# Tuning a nanobody against ribosomal protein bS6

The target is bacterial small ribosomal subunit protein bS6: MIRKYEACILIDPGLDHSELEEEINNILEILKSSGTNVVHHELWGRRTLMYPIKKKNEGYYYLFHFETTPDTLKKINDGLKHREKVLRTLILNIKEFPEFTKNGESESQ

The starting nanobody, numbered sequentially along its chain: EVQLQASGGGLVQAGGSLRLSCAASRSLSGMLWSGWYRQAPGKQRELVASILSSGTATYPDSVKGRFAISRDNAENTVYLQMNSLKPEDTAVYYCNTADESGGRFWGQGTQVTVSS

Computed backbone of the complex, before any changes:
């Protein structure tokens, strides 16, 4: 059965711009190669952690919304665990995807 | 701050094609992520295409094989080529871009209407 998931992925803060993009591409390939329907992804930015994870006090938070089966999700999670630069993954089964903005206005102000 | 101007919408018959353009007010080279969303009346806004600065594109199953996103850094423009359009593709289409700090910028929408 196809289910909806939200994955919040914490990425090594030591990556420069090109390394960060490469790691995001690697994560996307794990999702895409499994036949997963990726419906949204975005970088939330670099954040300070409440407690260290793998001896890091910060990380890049990246959000994915996707649809897949529970069996495929297990394969995705296993693939993410092998990524050295992925510090943590939190994947939640959700009822419906949240809206991205309520009014569509720019954040430029 | 980045201002985005989306254009290229219109009325087209089912099976037809349209090309949407999203012009940015400054260089896209600093933008990690660019994409197109659509919103039909009474529905949530949904992603229909994204492209990273590397050129890696991602599509949901609903449009995969029919839509193609591209980006032209020299023109500071992101394009969405829409082929084999269906009435279900009728929506207001919005472009969006994001930098690596998590700042997101939205364009005004352009209406796409696909008649059967």
């Amino acid at each position: 059965m196809i289910r909806k998931y939200e994955a919040c992925i914490l990425i090594d803060p030591g990556l420069d711009h090109s390394e960060l993009e490469e790691e995001i591409n690697n994560i996307l390939e794990i999702l895409k190669s499994s036949g997963t329907n990726v419906v949204h992804h975005e970088l939330w930015g670099r954040r300070t952690l409440m407690y260290p994870i793998k001896k890091k006090n910060e990380g890049y938070y990246y959000l994915f919304h996707f649809e897949t089966t529970p069996d495929t999700l297990k394969k995705i999670n296993d693939g993410l665990k092998h990524r050295e630069k992925v510090l943590r993954t939190l994947i939640l089964n959700i009822k419906e995807f949240p809206e991205f903005t309520k009014n569509g206005e720019s954040e430029s102000q | 701050e980045v201002q985005l101007q989306a254009s290229g919408g219109g009325l087209v018959q089912a099976g037809g094609s349209l090309r949407l353009s999203c012009a940015a007010s400054r260089s896209l080279s600093g933008m990690l992520w660019s994409g197109w969303y659509r919103q039909a009346p009474g529905k949530q806004r949904e992603l229909v295409a994204s492209i990273l600065s590397s050129g890696t594109a991602t599509y949901p199953d609903s449009v995969k094989g029919r839509f193609a996103i591209s980006r032209d850094n020299a023109e500071n423009t992101v394009y969405l080529q829409m082929n084999s359009l269906k009435p279900e593709d009728t929506a207001v289409y919005y472009c969006n871009t994001a930098d690596e700090s998590g700042g997101r910028f939205w364009g005004q929408g352009t209406q796409v209407t696909v008649s059967s």

Every structure and every change in binding described here is a prediction, not a measurement.

Trial 1. L52S/G102A ranks far lower than the starting design. In CDR2, L52 had rested against the target's E21, while G102 in CDR3 only grazed the target's L43, W44 and G45. The variant has no reliable pose, so the drop could come from either swap. The starting design remains the parent.

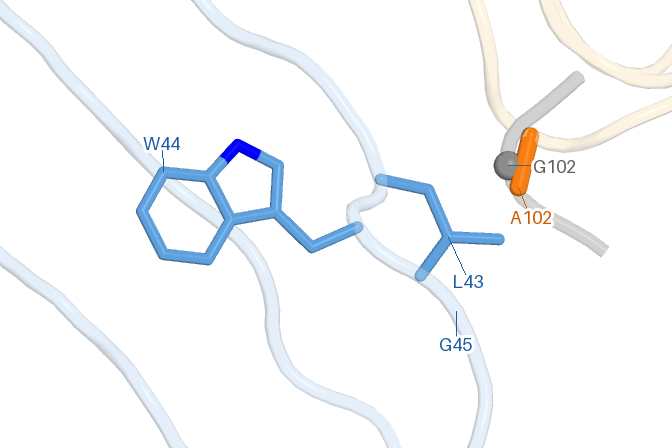
G102A overlaid on the parent's pose near target L43, W44 and G45, with the old side chain gray, the new one orange and target residues blue. These views use one predicted model apiece and draw its polar contacts as dashes; the text goes by what most predictions agree on, which may be fewer bonds.

Trial 2. L32F/E100I ranks higher and becomes the parent. In CDR1, L32 touched the target's E21 and L43, whereas F32 meets H17, L20, E21 and Y62. In CDR3, I100 gives up the glutamate's hydrogen bond to target H17 but packs against both H17 and L20. The binder's T58 also gains a hydrogen bond to target K32. Covering L20 with nonpolar side chains plausibly helps, though this trial cannot divide the credit.

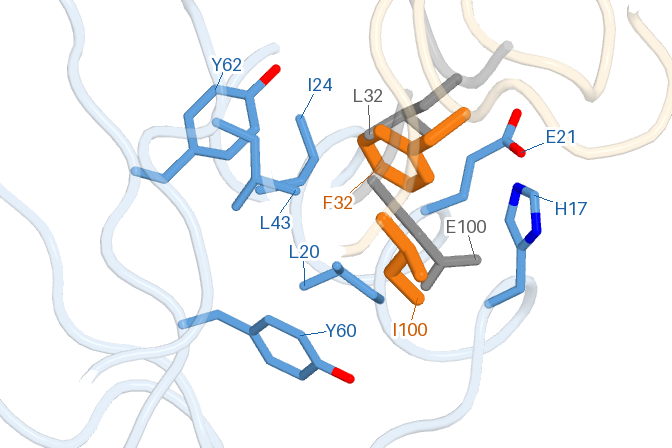
L32F/E100I among target H17, L20, E21, L43 and Y62.

Trial 3. With S50G/S53I, the design ranks far lower. Both CDR2 serines made hydrogen bonds, S50 to the target's H41 and S53 to its H17 and E21. Neither new residue has a hydroxyl to replace them, which may be why no convincing pose emerges.

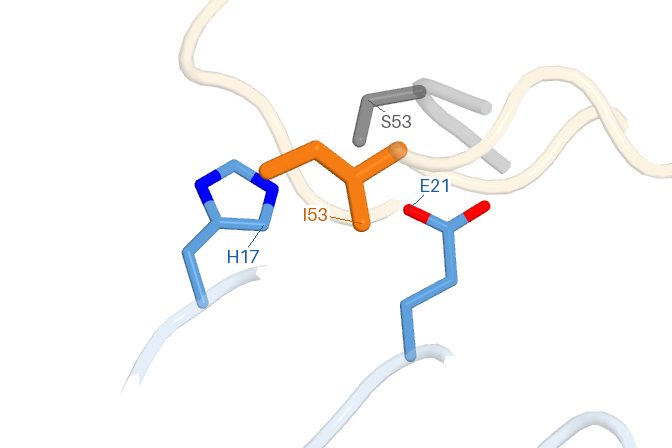
S53I overlaid on the parent's pose beside target H17 and E21.

Trial 4. S53H/T58F ranks far lower, and its placement is uncertain. S53 again loses its hydroxyl, as does T58 in CDR2, which hydrogen-bonded to the target's K32 and lay against V38 and H41. Rings may be too bulky here, but the two swaps cannot be judged separately.

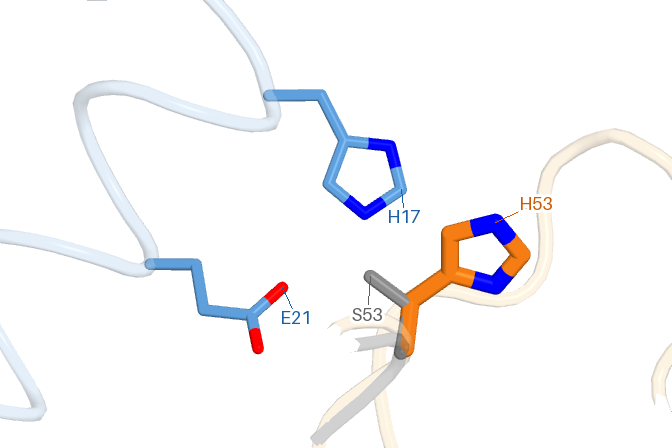
S53H overlaid on the parent's pose next to target H17 and E21.

Trial 5. On its own, I100G ranks far lower and leaves no dependable pose. Glycine removes the side chain that covered the target's H17 and L20, and it makes the backbone more flexible. That side chain appears to help anchor CDR3.

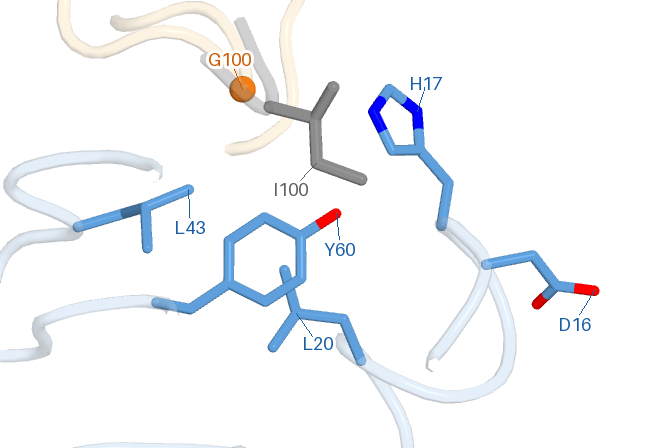
I100G near target H17, L20, L43 and Y60.

Trial 6. F32R/S50P ranks far lower, with no clear docking position. Arginine brings a charge to where F32 met the target's H17, L20, E21 and Y62. Proline removes the hydrogen bond from S50 to target H41 and constrains the backbone. Either could be disruptive.

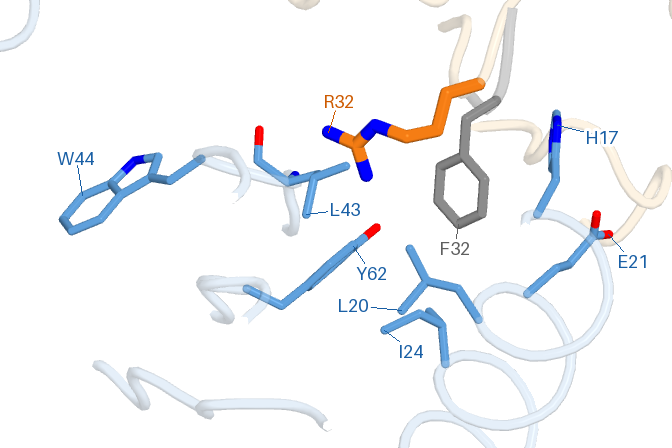
F32R overlaid on the parent's pose among target H17, L20, E21 and Y62.

Trial 7. A57T ranks higher and is carried forward. This CDR2 position hydrogen-bonds to the target's K32 through its backbone both before and after the swap, while neighboring T58 loses its own bond to K32. The contacts do not explain the gain.

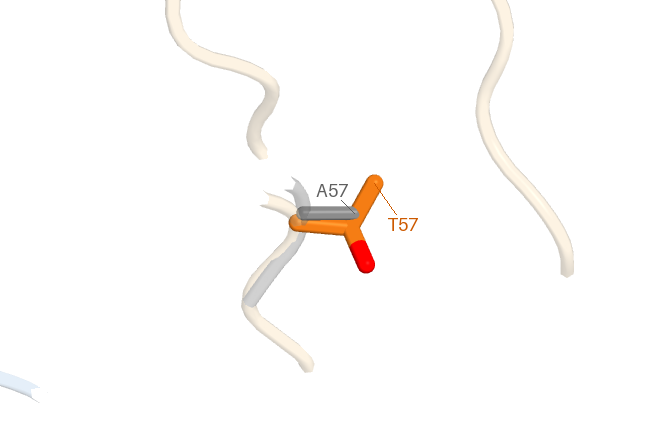
A57T, with no target residue close enough to draw.

Trial 8. The swap F32I ranks lower. In the current parent, F32 sits against the target's E21 and Y62. Isoleucine keeps E21 and picks up H17 and L20 but misses Y62. Elsewhere, binder Y37 gains contact with target F100, and binder I100 with target Y60. These additions do not compensate, suggesting that the ring's reach or shape matters.

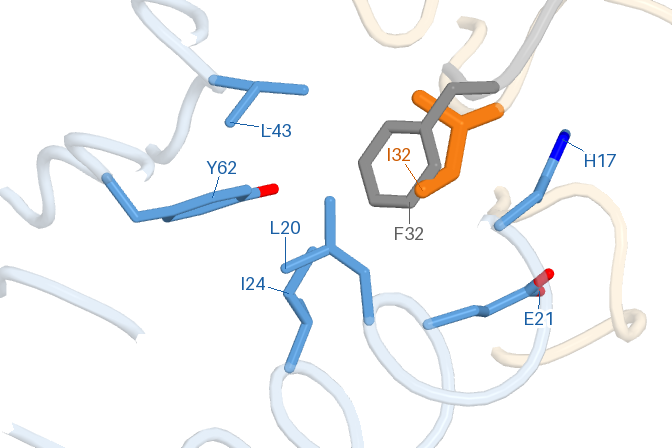
F32I among target H17, L20, E21 and Y62.

Trial 9. L52Y/T56R ranks far lower. In the parent's CDR2, L52 leans on the target's I24, and T56 packs against and hydrogen-bonds to N25. Two larger side chains may crowd this helix, but without a trustworthy pose that remains a guess.

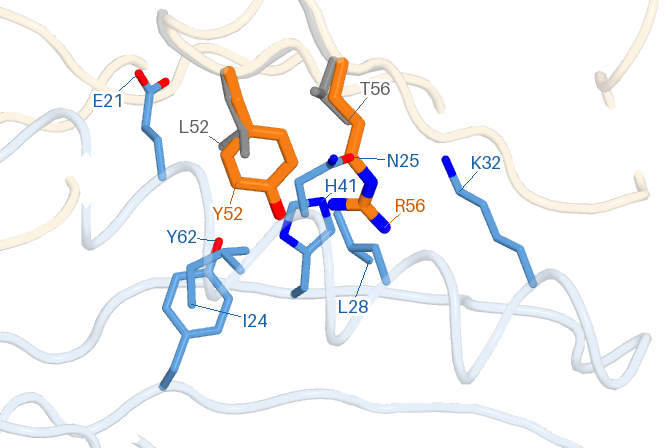
L52Y/T56R overlaid on the parent's pose near target I24, N25, L28 and K32.

Trial 10. F32N ranks far lower. Where the ring met the target's E21 and Y62, asparagine only brushes E21, I24 and L43. Binder L47 and S50 gain packing against target V39 and H41 respectively, while T58 loses its packing against H41. A short polar side chain seems unable to fill this largely nonpolar spot.

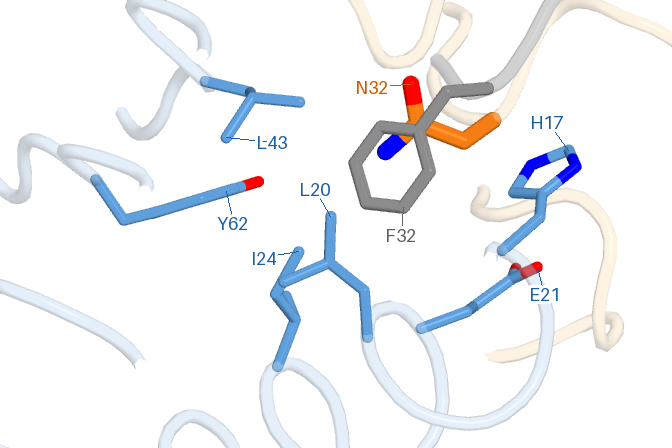
N32, from the F32N swap, near target E21, I24, L43 and Y62.

Trial 11. I100V ranks lower. The parent's isoleucine touches the target's H17, L20 and L43, and valine keeps H17 and L43 but lets go of L20. With the chemistry so similar, the loss of a single carbon's reach is the likely cost.

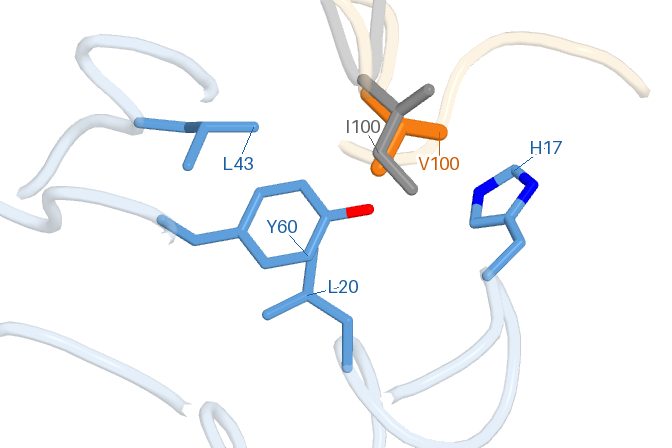
I100V beside target H17, L20 and L43.

Trial 12. Together, F32I/I100S ranks far lower. I32 meets the target's L20 and E21 but loses Y62, and S100 only skims L20, L43 and Y60. Binder W33, L47 and L52 gain contacts with target H41, V39 and N25 respectively, while T58 stops packing against H41. F32I alone caused a smaller drop, so the serine probably adds to the loss.

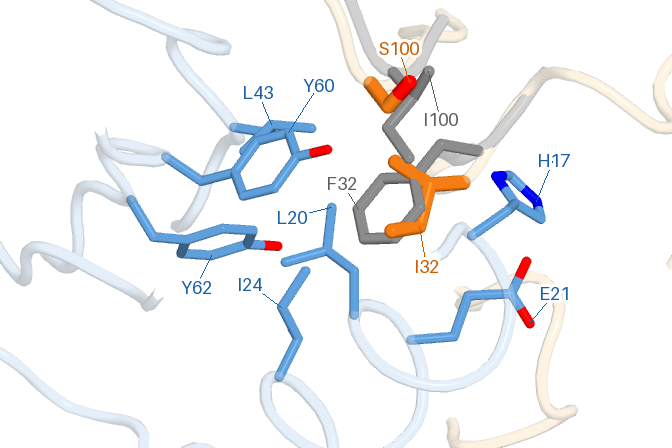
F32I/I100S among target H17, L20, E21, L43, Y60 and Y62.

Trial 13. F32L, which restores the starting residue, ranks lower. Leucine contacts the target's H17 and E21 but, like isoleucine, misses Y62. This isolates one half of trial 2 and shows that phenylalanine is preferred in this parent, perhaps because it can meet the tyrosine ring.

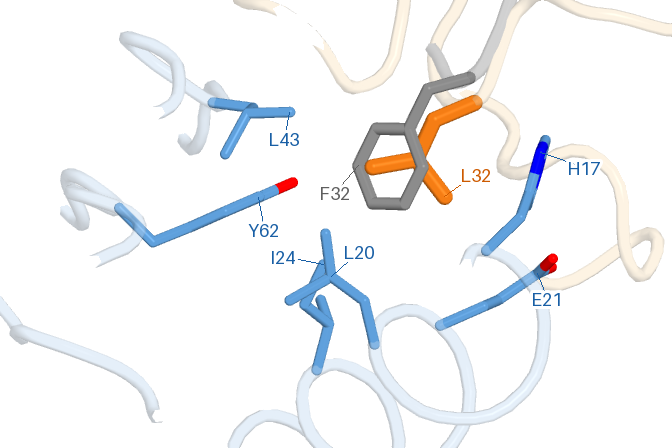
F32L near target H17, E21 and Y62.

Trial 14. F32Y/G102E ranks far lower and yields no credible pose. Tyrosine adds a hydroxyl to the ring that met the target's E21 and Y62, and glutamate adds bulk and charge at a position with no steady target contact. The pairing leaves open whether tyrosine alone would be tolerated.

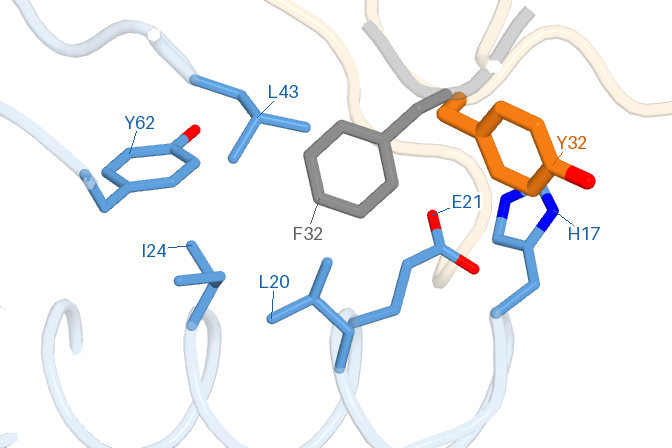
F32Y overlaid on the parent's pose near target E21, I24 and Y62.

Trial 15. G102A, this time alone, ranks far lower, and the pose is again uncertain. G102 has no steady contact to lose, so contacts offer no explanation. CDR3 may need a backbone shape that favors glycine, or there may be no room for a side chain. Either would also fit trials 1 and 14.

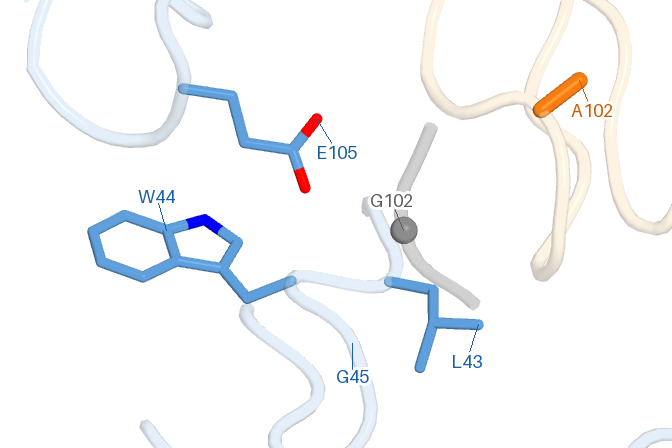
G102A overlaid on the parent's pose near target L43, W44, G45 and E105.

Trial 16. I100R ranks far lower. Arginine still touches the target's H17 and forms a salt bridge with E21, but it gives up L20 and L43. An exposed charge pair is apparently a poor trade for that nonpolar packing.

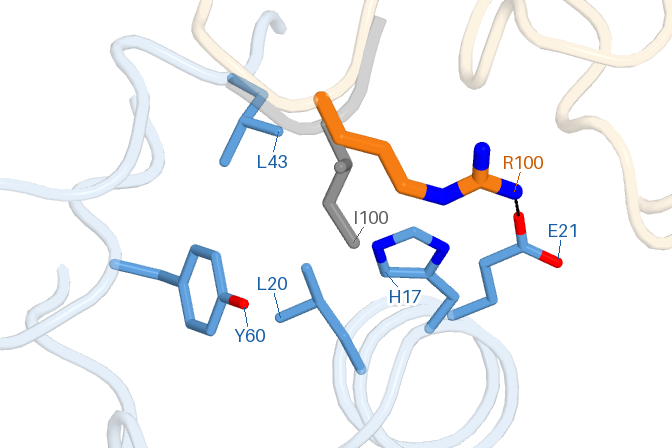
I100R among target H17, L20, E21 and L43.

Trial 17. T58N ranks higher and takes over as the parent. Threonine lay against the target's V38 and H41 and hydrogen-bonded to H41. Asparagine leaves H41, stays against V38 and hydrogen-bonds to the V38 backbone, while binder L52 gains contact with target N25. An amide is well suited to the exposed backbone of a strand, which may account for the gain.

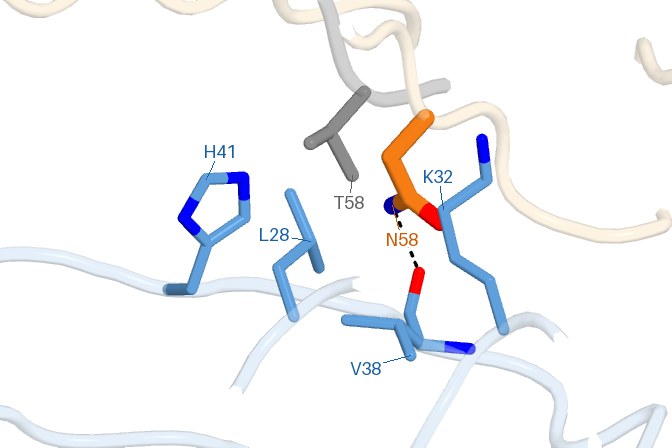
T58N near target K32, V38 and H41.

Trial 18. Y59W ranks far lower. At this CDR2 position, tyrosine and tryptophan alike make only glancing contact with the target's N37 and V38, so the contacts leave the drop unexplained.

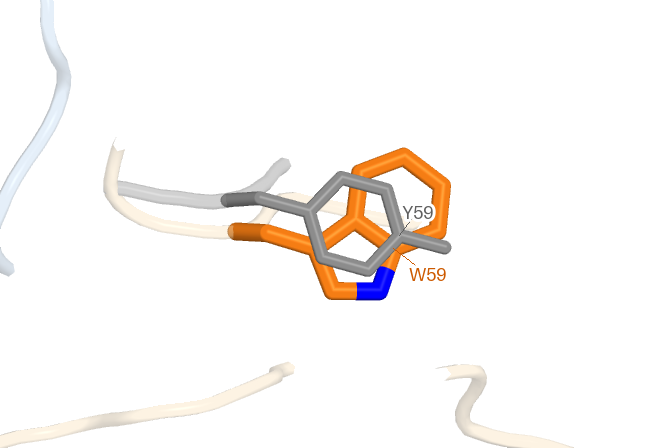
Y59W, with no target residue near enough to draw.

The best design is the one from trial 17, carrying L32F/A57T/T58N/E100I. It ranks far higher than the start, and its predicted interface is moderately confident.

Its sequence is: EVQLQASGGGLVQAGGSLRLSCAASRSLSGMFWSGWYRQAPGKQRELVASILSSGTTNYPDSVKGRFAISRDNAENTVYLQMNSLKPEDTAVYYCNTADISGGRFWGQGTQVTVSS

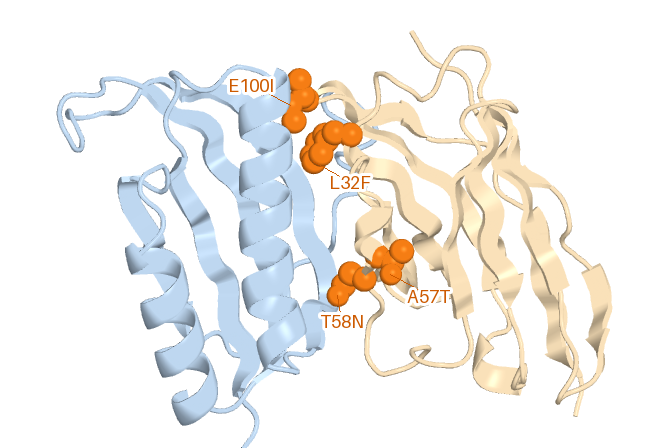
The final complex, with the target pale blue, the binder pale orange and the side chains that differ from the start as orange spheres.

What does bS6 want from a binder? The predictions favor large nonpolar side chains where its helix meets its strands. Binder F32 covers the target's E21, I24, L43 and Y62, and I100 covers H17, L20, E21 and L43. Leucine, isoleucine and asparagine all rank lower at 32, as do valine, glycine and arginine at 100.

Along the helix, the modelled interface uses small polar residues. Binder S53, S54 and T56 hydrogen-bond to target E21, N25 and E29, the T57 backbone holds target K32, and L52 packs against target N25 and L28. Along the strand, the predictions favor asparagine at 58 for the target's V38 backbone. Binder W33 and S50 bond to target H41, Y37 to H40 and D61 to N37, though none of these four was changed alone.

The predictions also favor keeping G102 and Y59 and choosing threonine at 57, for reasons the contacts do not reveal. They argue against trading nonpolar packing for a salt bridge and, more tentatively because those swaps came in pairs, against replacing the serines and threonines that hydrogen-bond from CDR2 with bulky residues.